# Reading a Binder Interface: One Helix Against a Strand-and-Loop Surface

This site poses a mixed chemical problem. The target, the (S)-ureidoglycine aminohydrolase cupin domain-containing protein from Streptosporangiales, offers a surface of strands and loops where small polar residues, a few greasy ones and charges of both signs lie close together. A binder has to find packing there without leaving charges badly matched.

All structures and binding outcomes below come out of computer models; nothing here has been measured at the bench.

Target sequence: MTMTHLEDAVTTQLPASTPKSTSLSDQREATLPVWSAGTVETGVWECEPGVFTTARNGSHEICQILAGSATLTGEDGQVVRLVPGSIVVLPDGWKGSWRVHESLRKTYVIVHVSRDDADNVRLAAKRLP

Starting binder sequence: SSEEEKKFLINVLKQFLQFQYEQHGLEDEAEALESAEDEEIVAAGADFFERMIEEAENSDESEEAAESYEKKEAFFEKKLEELLQ

Predicted complex (target, then binder):
């Protein structure tokens, strides 16, 4: 087994941005996949200021904020501010919104709740370009 | 609950309006929404969409710009109507 290494997630160049489909303010996002195996995937992500929504279905997401800032509001009314260094966990079934105040960069770890969910996500990603 | 969903949707609308106001240099108006009642936020949203759709149509911008605002307005109106039933 070989390790995967990304020397600096804070400053690494991300691929070209694409429209974020869940954005209410025409934000663009960019993702650099770093590693995936089984039901787990991880990478680096960045998004422009604006407002978008999230509905997790079939996976948990663990985020650590590297740069920028955002306010997360859960459908249950919980509100938290995210700044560099923050960790937030969005469990399967979580719904809420992100208000991105300054271009937000994070690492993410997505844990799919089943092998079928993981396989479906990888198939969808192969079809994007 | 439907009441929680309504408050969440109104909060999403508030966040969207604050972002739009800040992009237009209307920081005082964006801040004022923080303490606004739900009715005031809904009314501000309706006013915002009406003005943006009218501006897009009158300035000869593409139909895509006007349609984008119309779709966002319809989304909020439909969801709020469903929650009020």
């Amino acid at each position: 087994m070989t390790m995967t290494h990304l020397e600096d997630a804070v400053t690494t160049q991300l691929p070209a941005s694409t429209p974020k489909s869940t954005s209410l303010s025409d934000q663009r996002e960019a993702t650099l996949p770093v590693w995936s195996a089984g039901t787990v995937e991880t990478g680096v992500w960045e998004c422009e200021p604006g407002v978008f929504t999230t509905a997790r279905n079939g996976s948990h997401e663990i985020c650590q904020i590297l740069a920028g800032s955002a306010t997360l509001t859960g459908e249950d009314g919980q509100v938290v501010r995210l700044v560099p260094g923050s960790i937030v966990v969005l469990p399967d079934g979580w719904k809420g919104s992100w208000r991105v105040h300054e271009s937000l960069r994070k690492t993410y770890v997505i844990v799919h709740v089943s092998r079928d969910d993981a396989d479906n996500v990888r198939l969808a990603a192969k079809r994007l370009p | 609950s439907s009441e929680e969903e309504k408050k969440f949707l109104i909060n999403v609308l508030k966040q969207f309006l604050q972002f739009q106001y800040e992009q237009h240099g209307l920081e005082d108006e964006a801040e004022a929404l923080e303490s606004a009642e739900d009715e005031e936020i809904v009314a501000a949203g309706a006013d915002f969409f009406e003005r943006m759709i009218e501006e897009a149509e009158n300035s000869d911008e593409s139909e895509e710009a006007a349609e984008s605002y119309e779709k966002k307005e319809a989304f909020f109106e439909k969801k709020l109507e469903e929650l009020l039933q």

On the target, R99 brings positive charge, while D26, E75 and D76 bring negative charge. L24 and V51 are greasy, and T73, G74, G96 and S97 form a strand surface of small residues. The starting binder is an 85-residue minibinder that meets this surface mostly with helix 1, helped by helix 4. In helix 1, F8 packs on the strand surface, F16 on L24, and F19 on S25, P49 and G50. Q15, Q18 and E22 all engage R99. In helix 4, K72 reaches L24 and D26.

Each step edits the current lead, the best design so far. An edited design replaces the lead only if it is predicted to bind better.

## Q15D

This edit swaps a neutral side chain in the middle of helix 1 for an acidic one. Predicted affinity rises, and D15 enters the current lead. Binder Q15 hydrogen-bonds to target R99 and packs on it; D15 keeps the packing and forms a salt bridge instead. The likely reason is charge: a negative side chain suits a positive arginine better than a neutral one does.

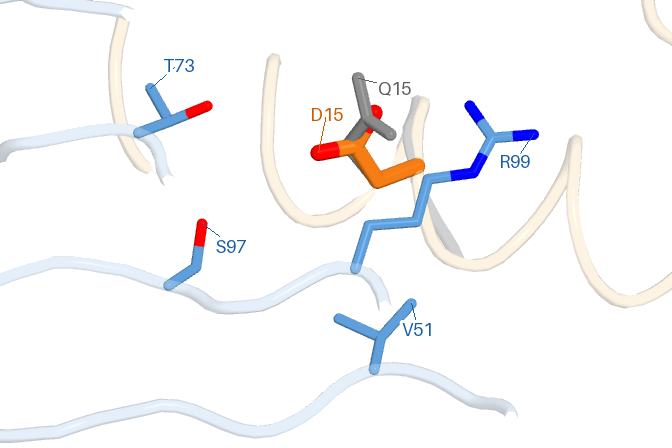
Q15D close-up, with the old side chain in gray, the new one in orange and target residues V51, T73, S97 and R99 in blue. In every panel, a dashed line is a polar contact in that particular model; some don't hold up in repeat predictions, and the text doesn't count them.

## E5D and F8Y

Two edits fall near the start of helix 1: E5D shortens an acid, and F8Y adds a hydroxyl to an aromatic ring. Together they are predicted to impair binding, so the lead stands. D5 still sits near target E75, a like charge. Y8 gains a hydrogen bond to the backbone of G96 and touches K95, but loses its packing on G74 and S97. Farther along, the salt bridge from binder E22 to R99 disappears. Perhaps the added polar group fits poorly where a plain ring had packed, though the pair can't be separated.

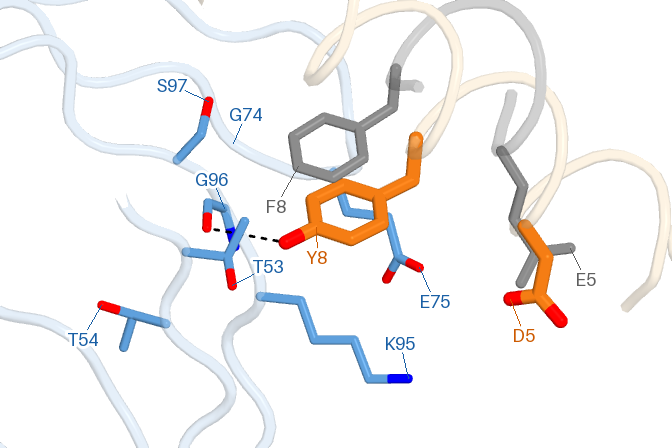
E5D and F8Y near target residues G74, E75, K95, G96 and S97.

## N11T and F16L

Here N11T replaces an amide with a small, partly greasy side chain, and F16L trades an aromatic ring for a smaller aliphatic group. Predicted affinity increases, and both edits join the current lead. N11 had only grazed target T73, whereas T11 packs against it. L16 holds on to L24 and adds V51. A modest gain in nonpolar contact may explain the result, but the step doesn't show which edit matters more.

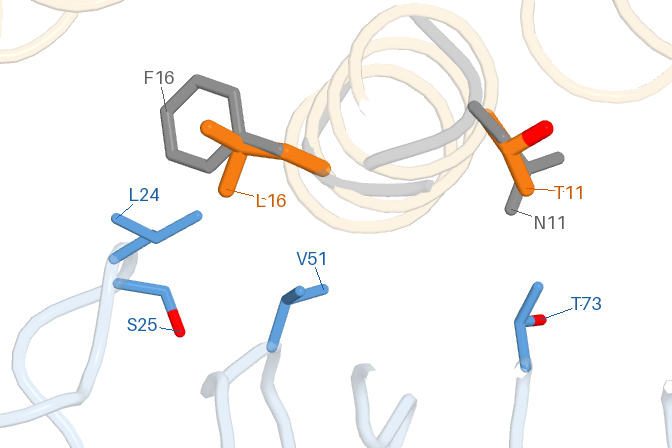
N11T and F16L beside target residues L24, S25, V51 and T73.

## Q18Y and E22D

Both edits lie in the part of helix 1 that faces R99: Q18Y brings in an aromatic ring, and E22D keeps the charge on a shorter side chain. Predicted affinity falls, leaving the lead unchanged. Y18 still packs on R99 but loses the hydrogen bond that Q18 made. D22 has no steady contact, so E22's salt bridge is gone, and D15's goes with it. The probable cost is poorer pairing with the arginine's charge, with the blame shared between the edits.

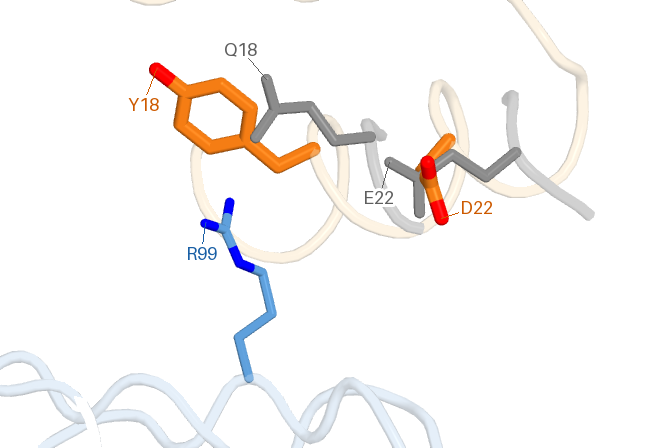
Q18Y and E22D around target R99.

## F8L and Q18F

F8L replaces the ring near the start of helix 1 with a smaller aliphatic side chain, while Q18F replaces an amide with a greasy ring. The pair is predicted to be strongly harmful. F8 packs on T73, G74, E75, G96 and S97; L8 keeps only E75 and G96 from that set and adds K95. F18 packs on R99 without Q18's hydrogen bond, and D15's salt bridge is lost. Lost aromatic surface and lost polar pairing could both contribute.

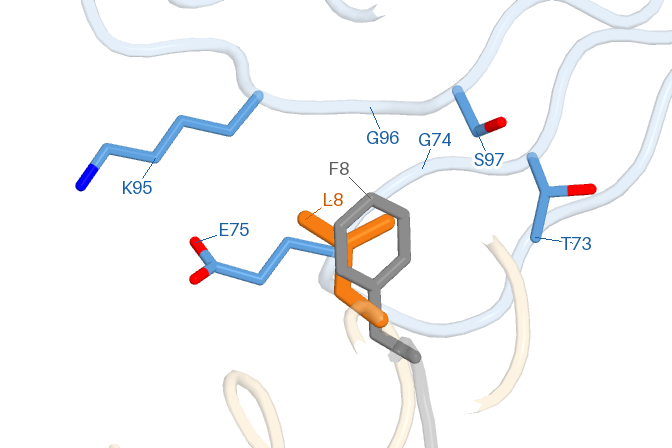
F8L beside target residues T73, G74, E75, K95, G96 and S97.

## F19M

This single edit exchanges a ring in the second half of helix 1 for a flexible, still greasy chain. It is predicted to impair binding. F19 packs on target S25, P49 and G50, while M19 keeps only G50; nearby, L16 picks up S25. One reading is that methionine stays greasy yet finds less to pack against.

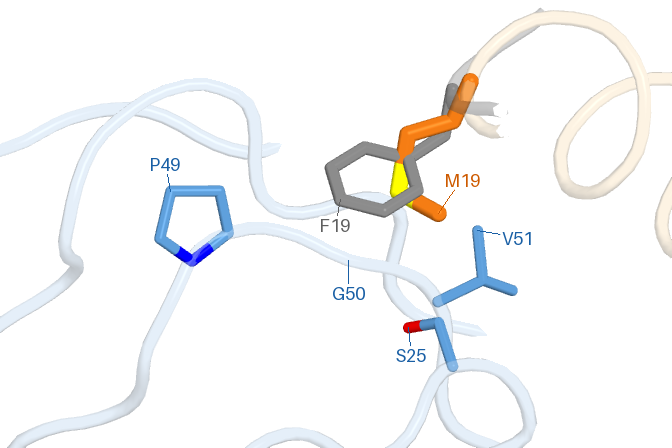
F19M near target residues S25, P49, G50 and V51.

## F76V

Now the edit moves to helix 4, where F76V cuts an aromatic side chain down to a small branched one. Predicted affinity decreases. The binder's F76 packs on target L24, and V76 makes no steady contact. Since this edit stands alone, the drop belongs to it, and the smaller side chain's failure to fill the space is a reasonable explanation.

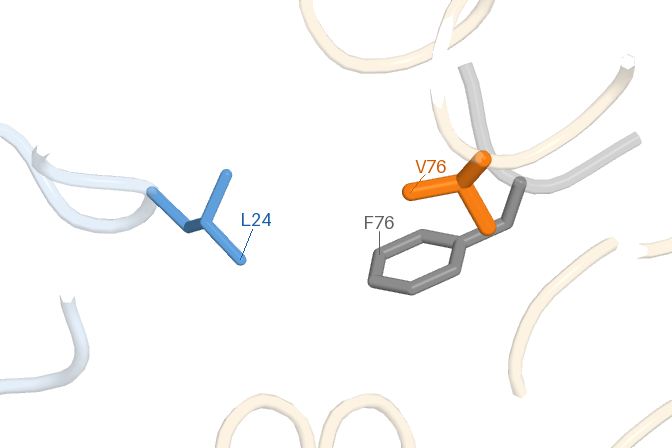
F76V and target residue L24.

## L16F and Q20V

L16F restores the aromatic ring at position 16, and Q20V turns a nearby polar residue of helix 1 greasy. The combination is predicted to be harmful, and the lead keeps L16 and Q20. F16 still packs on L24 but gives up V51. Q20 had only a marginal contact with S25, and V20 has none. Leucine's smaller shape may suit this greasy patch better, although Q20V could also play a part.

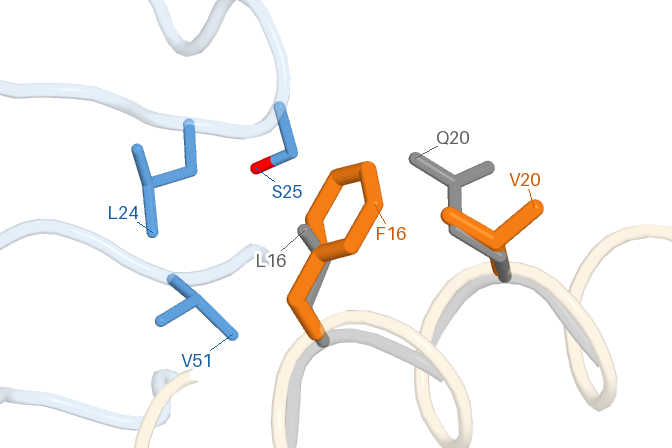
L16F and Q20V near target residues L24, S25 and V51.

## F8E

At position 8, a greasy ring gives way to a negatively charged chain. Predicted affinity falls sharply. F8's broad packing on the strand surface has no dependable replacement, because the model can't place E8 with confidence. With no second edit to share the blame, the likely problem is an acid put where a nonpolar ring belongs, close to the target's own E75.

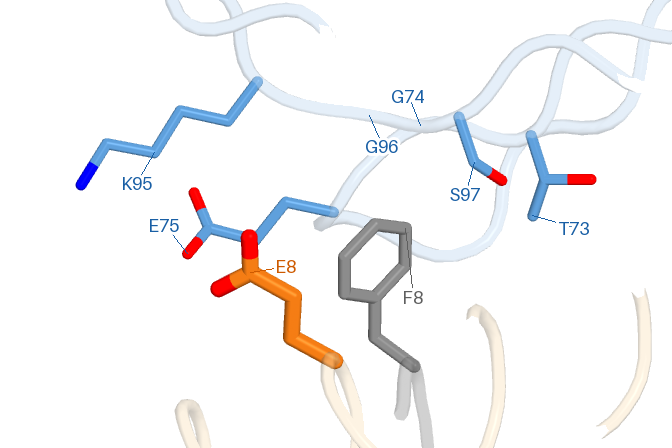
F8E at target residues T73, G74, E75, K95, G96 and S97.

## K7A

K7A removes a long, charged side chain from helix 1. It is predicted to be harmless, with binding essentially unchanged, and the lead stays as it was. Neither K7 nor A7 has a steady contact with the target, which fits the flat result. L16 gains contact with S25, but that brings no visible benefit.

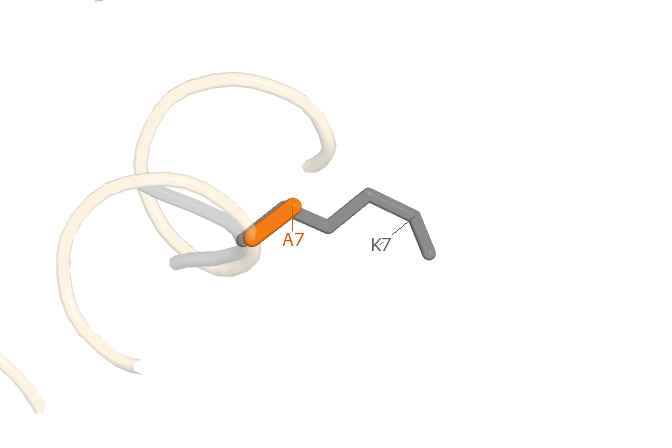
K7A, with no target residue close enough to be drawn.

## E4Y and E22A

E4Y puts an aromatic ring near the start of helix 1, and E22A strips an acid down to a methyl group farther along. Predicted affinity drops. Y4 grazes target E75 no more firmly than E4 did. A22, by contrast, can't make the salt bridge that E22 forms with R99. That lost charge pairing is the clearer explanation, though E4Y isn't ruled out.

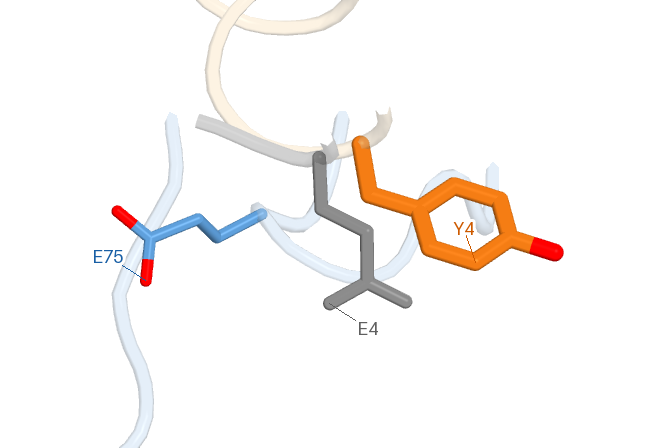
E4Y beside target residue E75.

## D15I

This edit replaces the acid at position 15 with a branched, greasy side chain. It is predicted to impair binding. I15 packs on V51 and R99, but D15's salt bridge to R99 is gone. Q18 also loses its contacts with R99, and F8 loses S97. Extra greasy contact apparently doesn't make up for the missing negative charge.

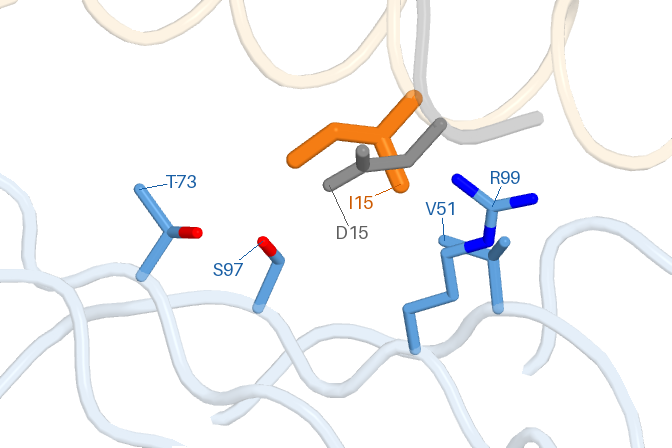
D15I near target residues V51, T73, S97 and R99.

## F8I and K72F

F8I exchanges a ring in helix 1 for a branched aliphatic chain, and K72F exchanges a positive charge in helix 4 for a ring. Together they bring a large drop in predicted affinity. F8 covers the strand surface, while K72 packs on L24 and pairs with D26; neither replacement is placed reliably. Losing the ring and the positive charge may both hurt, and this step can't divide the damage.

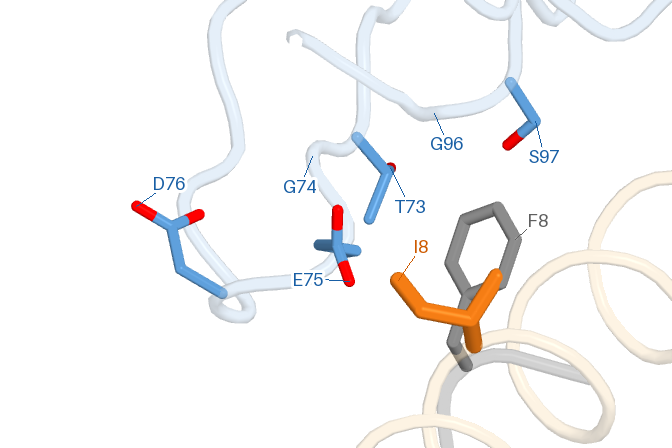
F8I near target residues T73, G74, E75, D76, G96 and S97.

## F8R

Position 8 now receives a long, positively charged side chain. The edit is predicted to be severely harmful. Although E75 lies nearby with the opposite charge, the model finds no trustworthy placement for R8, and F8's packing is lost. A possible charge attraction seems not to compensate for removing the nonpolar ring.

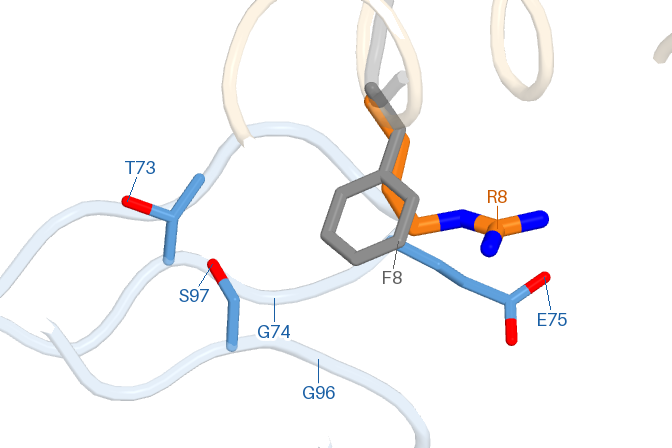
F8R at target residues T73, G74, E75, G96 and S97.

## F8L and L16F

These edits trade side-chain types at two helix 1 positions: F8L removes a ring, and L16F adds one. Predicted affinity falls by a wide margin. L8 keeps E75 and G96 and adds K95, but leaves T73, G74 and S97. F16 retains L24 without V51, and D15's salt bridge disappears. A ring at 16 evidently doesn't stand in for the one missing at 8.

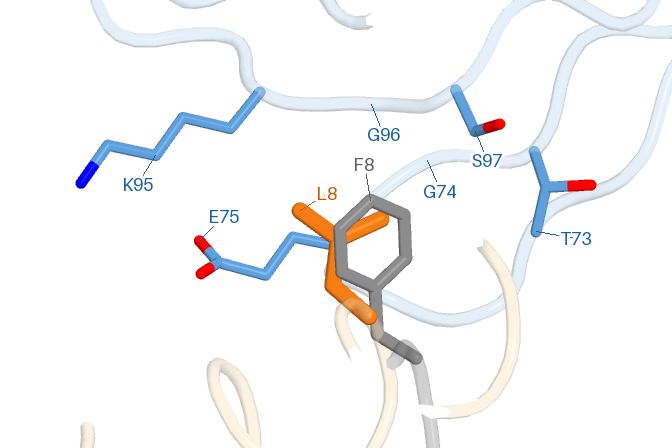
F8L near target residues T73, G74, E75, K95, G96 and S97.

## F8R and S68F

F8R again places a positive charge at position 8, this time with S68F, which puts a ring in helix 4. The pair is predicted to weaken binding greatly. F8's packing goes, as does the hydrogen bond from S68 to target D26, and neither new side chain is confidently positioned. Phenylalanine can't replace serine's hydroxyl, but the separate effect of S68F remains unknown.

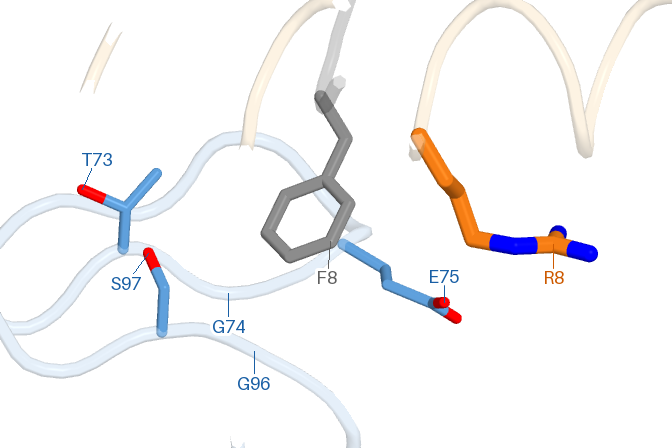
F8R beside target residues T73, G74, E75, G96 and S97.

## F8L and Q18N

F8L returns alongside Q18N, which keeps the amide but shortens its chain. Predicted affinity declines. L8 again covers less of the strand surface than F8, while N18 packs on R99 without Q18's hydrogen bond. D15's salt bridge is lost too. The smaller, non-aromatic side chain at 8 and the shorter reach at 18 are both plausible causes.

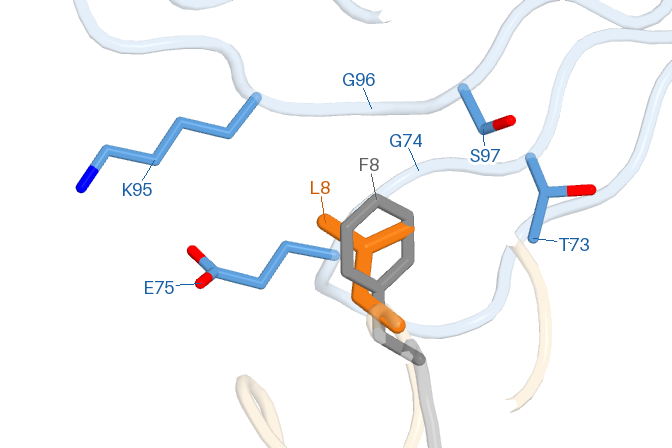
F8L near target residues T73, G74, E75, K95, G96 and S97.

## F19S and Y69F

F19S replaces a large ring in helix 1 with a small polar group, and Y69F removes a hydroxyl in helix 4. Predicted affinity improves, and both edits enter the current lead. S19 only skims G50, V51 and R99, giving up F19's packing. F69, however, packs on D26, where Y69 had no steady contact. L16 gains S25, and K72 trades its salt bridge with D26 for a hydrogen bond to the backbone of S23. The contacts don't settle which edit helps.

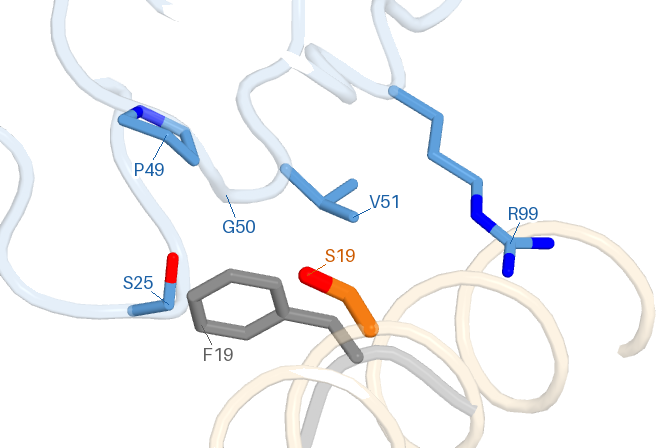
F19S near target residues S25, P49, G50, V51 and R99.

## E4I and E5R

Two acids near the start of helix 1 change: E4I becomes greasy, and E5R becomes positive. The pair is predicted to be harmful, so the lead is unchanged. I4 grazes E75 and D76 much as E4 did. R5 removes a like-charge clash with E75 but touches it only lightly. Simple charge matching would favor R5, so the contacts leave this result unexplained.

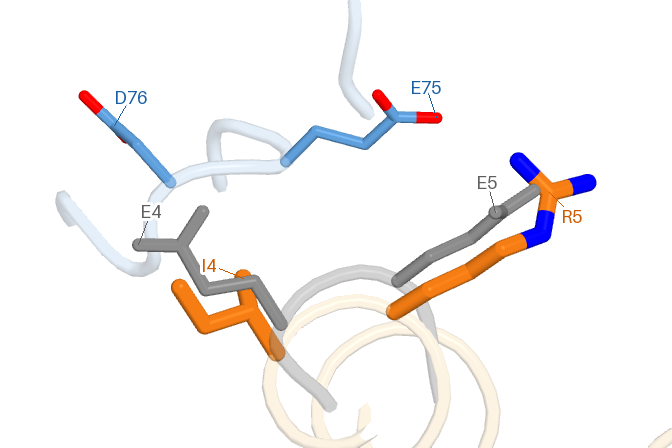
E4I and E5R near target residues E75 and D76.

## The overall best design

The best design combines Q15D, N11T, F16L, F19S and Y69F, and its predicted affinity is far above the starting binder's.

Final binder sequence: SSEEEKKFLITVLKDLLQSQYEQHGLEDEAEALESAEDEEIVAAGADFFERMIEEAENSDESEEAAESFEKKEAFFEKKLEELLQ

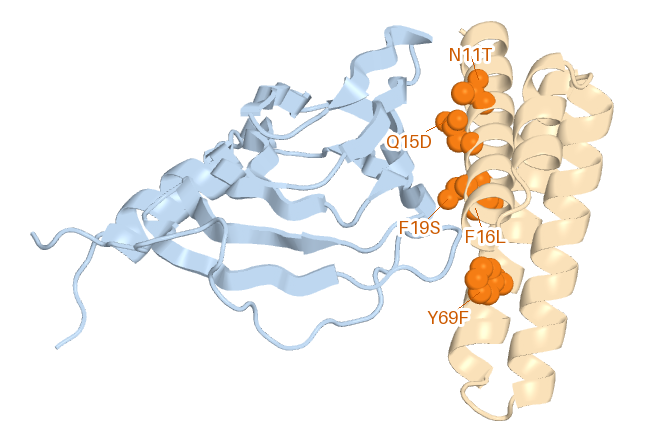
The whole final complex, with the target in pale blue, the binder in pale orange and the side chains changed from the start as orange spheres.

## What this target wants from a binder

The predictions favor a nonpolar aromatic side chain at position 8, set against T73, G74, E75, G96 and S97. Acidic and basic replacements fail badly on their own, and every tyrosine, leucine or isoleucine version also loses ground, though always alongside another edit.

Around R99, they favor negative charge and hydrogen bonding. Aspartate at 15 has the firmest support, since it beats both glutamine and isoleucine in single edits. Glutamine at 18 and glutamate at 22 look worth keeping, but their replacements were tested only in pairs.

Near L24 and V51, leucine at 16 looks better than phenylalanine, again only from paired edits. Phenylalanine at 76 has clearer support, because trimming it alone is harmful. K72 offers useful contacts, yet its own contribution is unproven.

Position 19 calls for caution: methionine loses to phenylalanine, while serine appears in a better design together with Y69F. Position 7 tolerates trimming. The main things to avoid are charge at position 8, loss of the acid at 15, and the assumption that more greasy contact always means stronger predicted binding.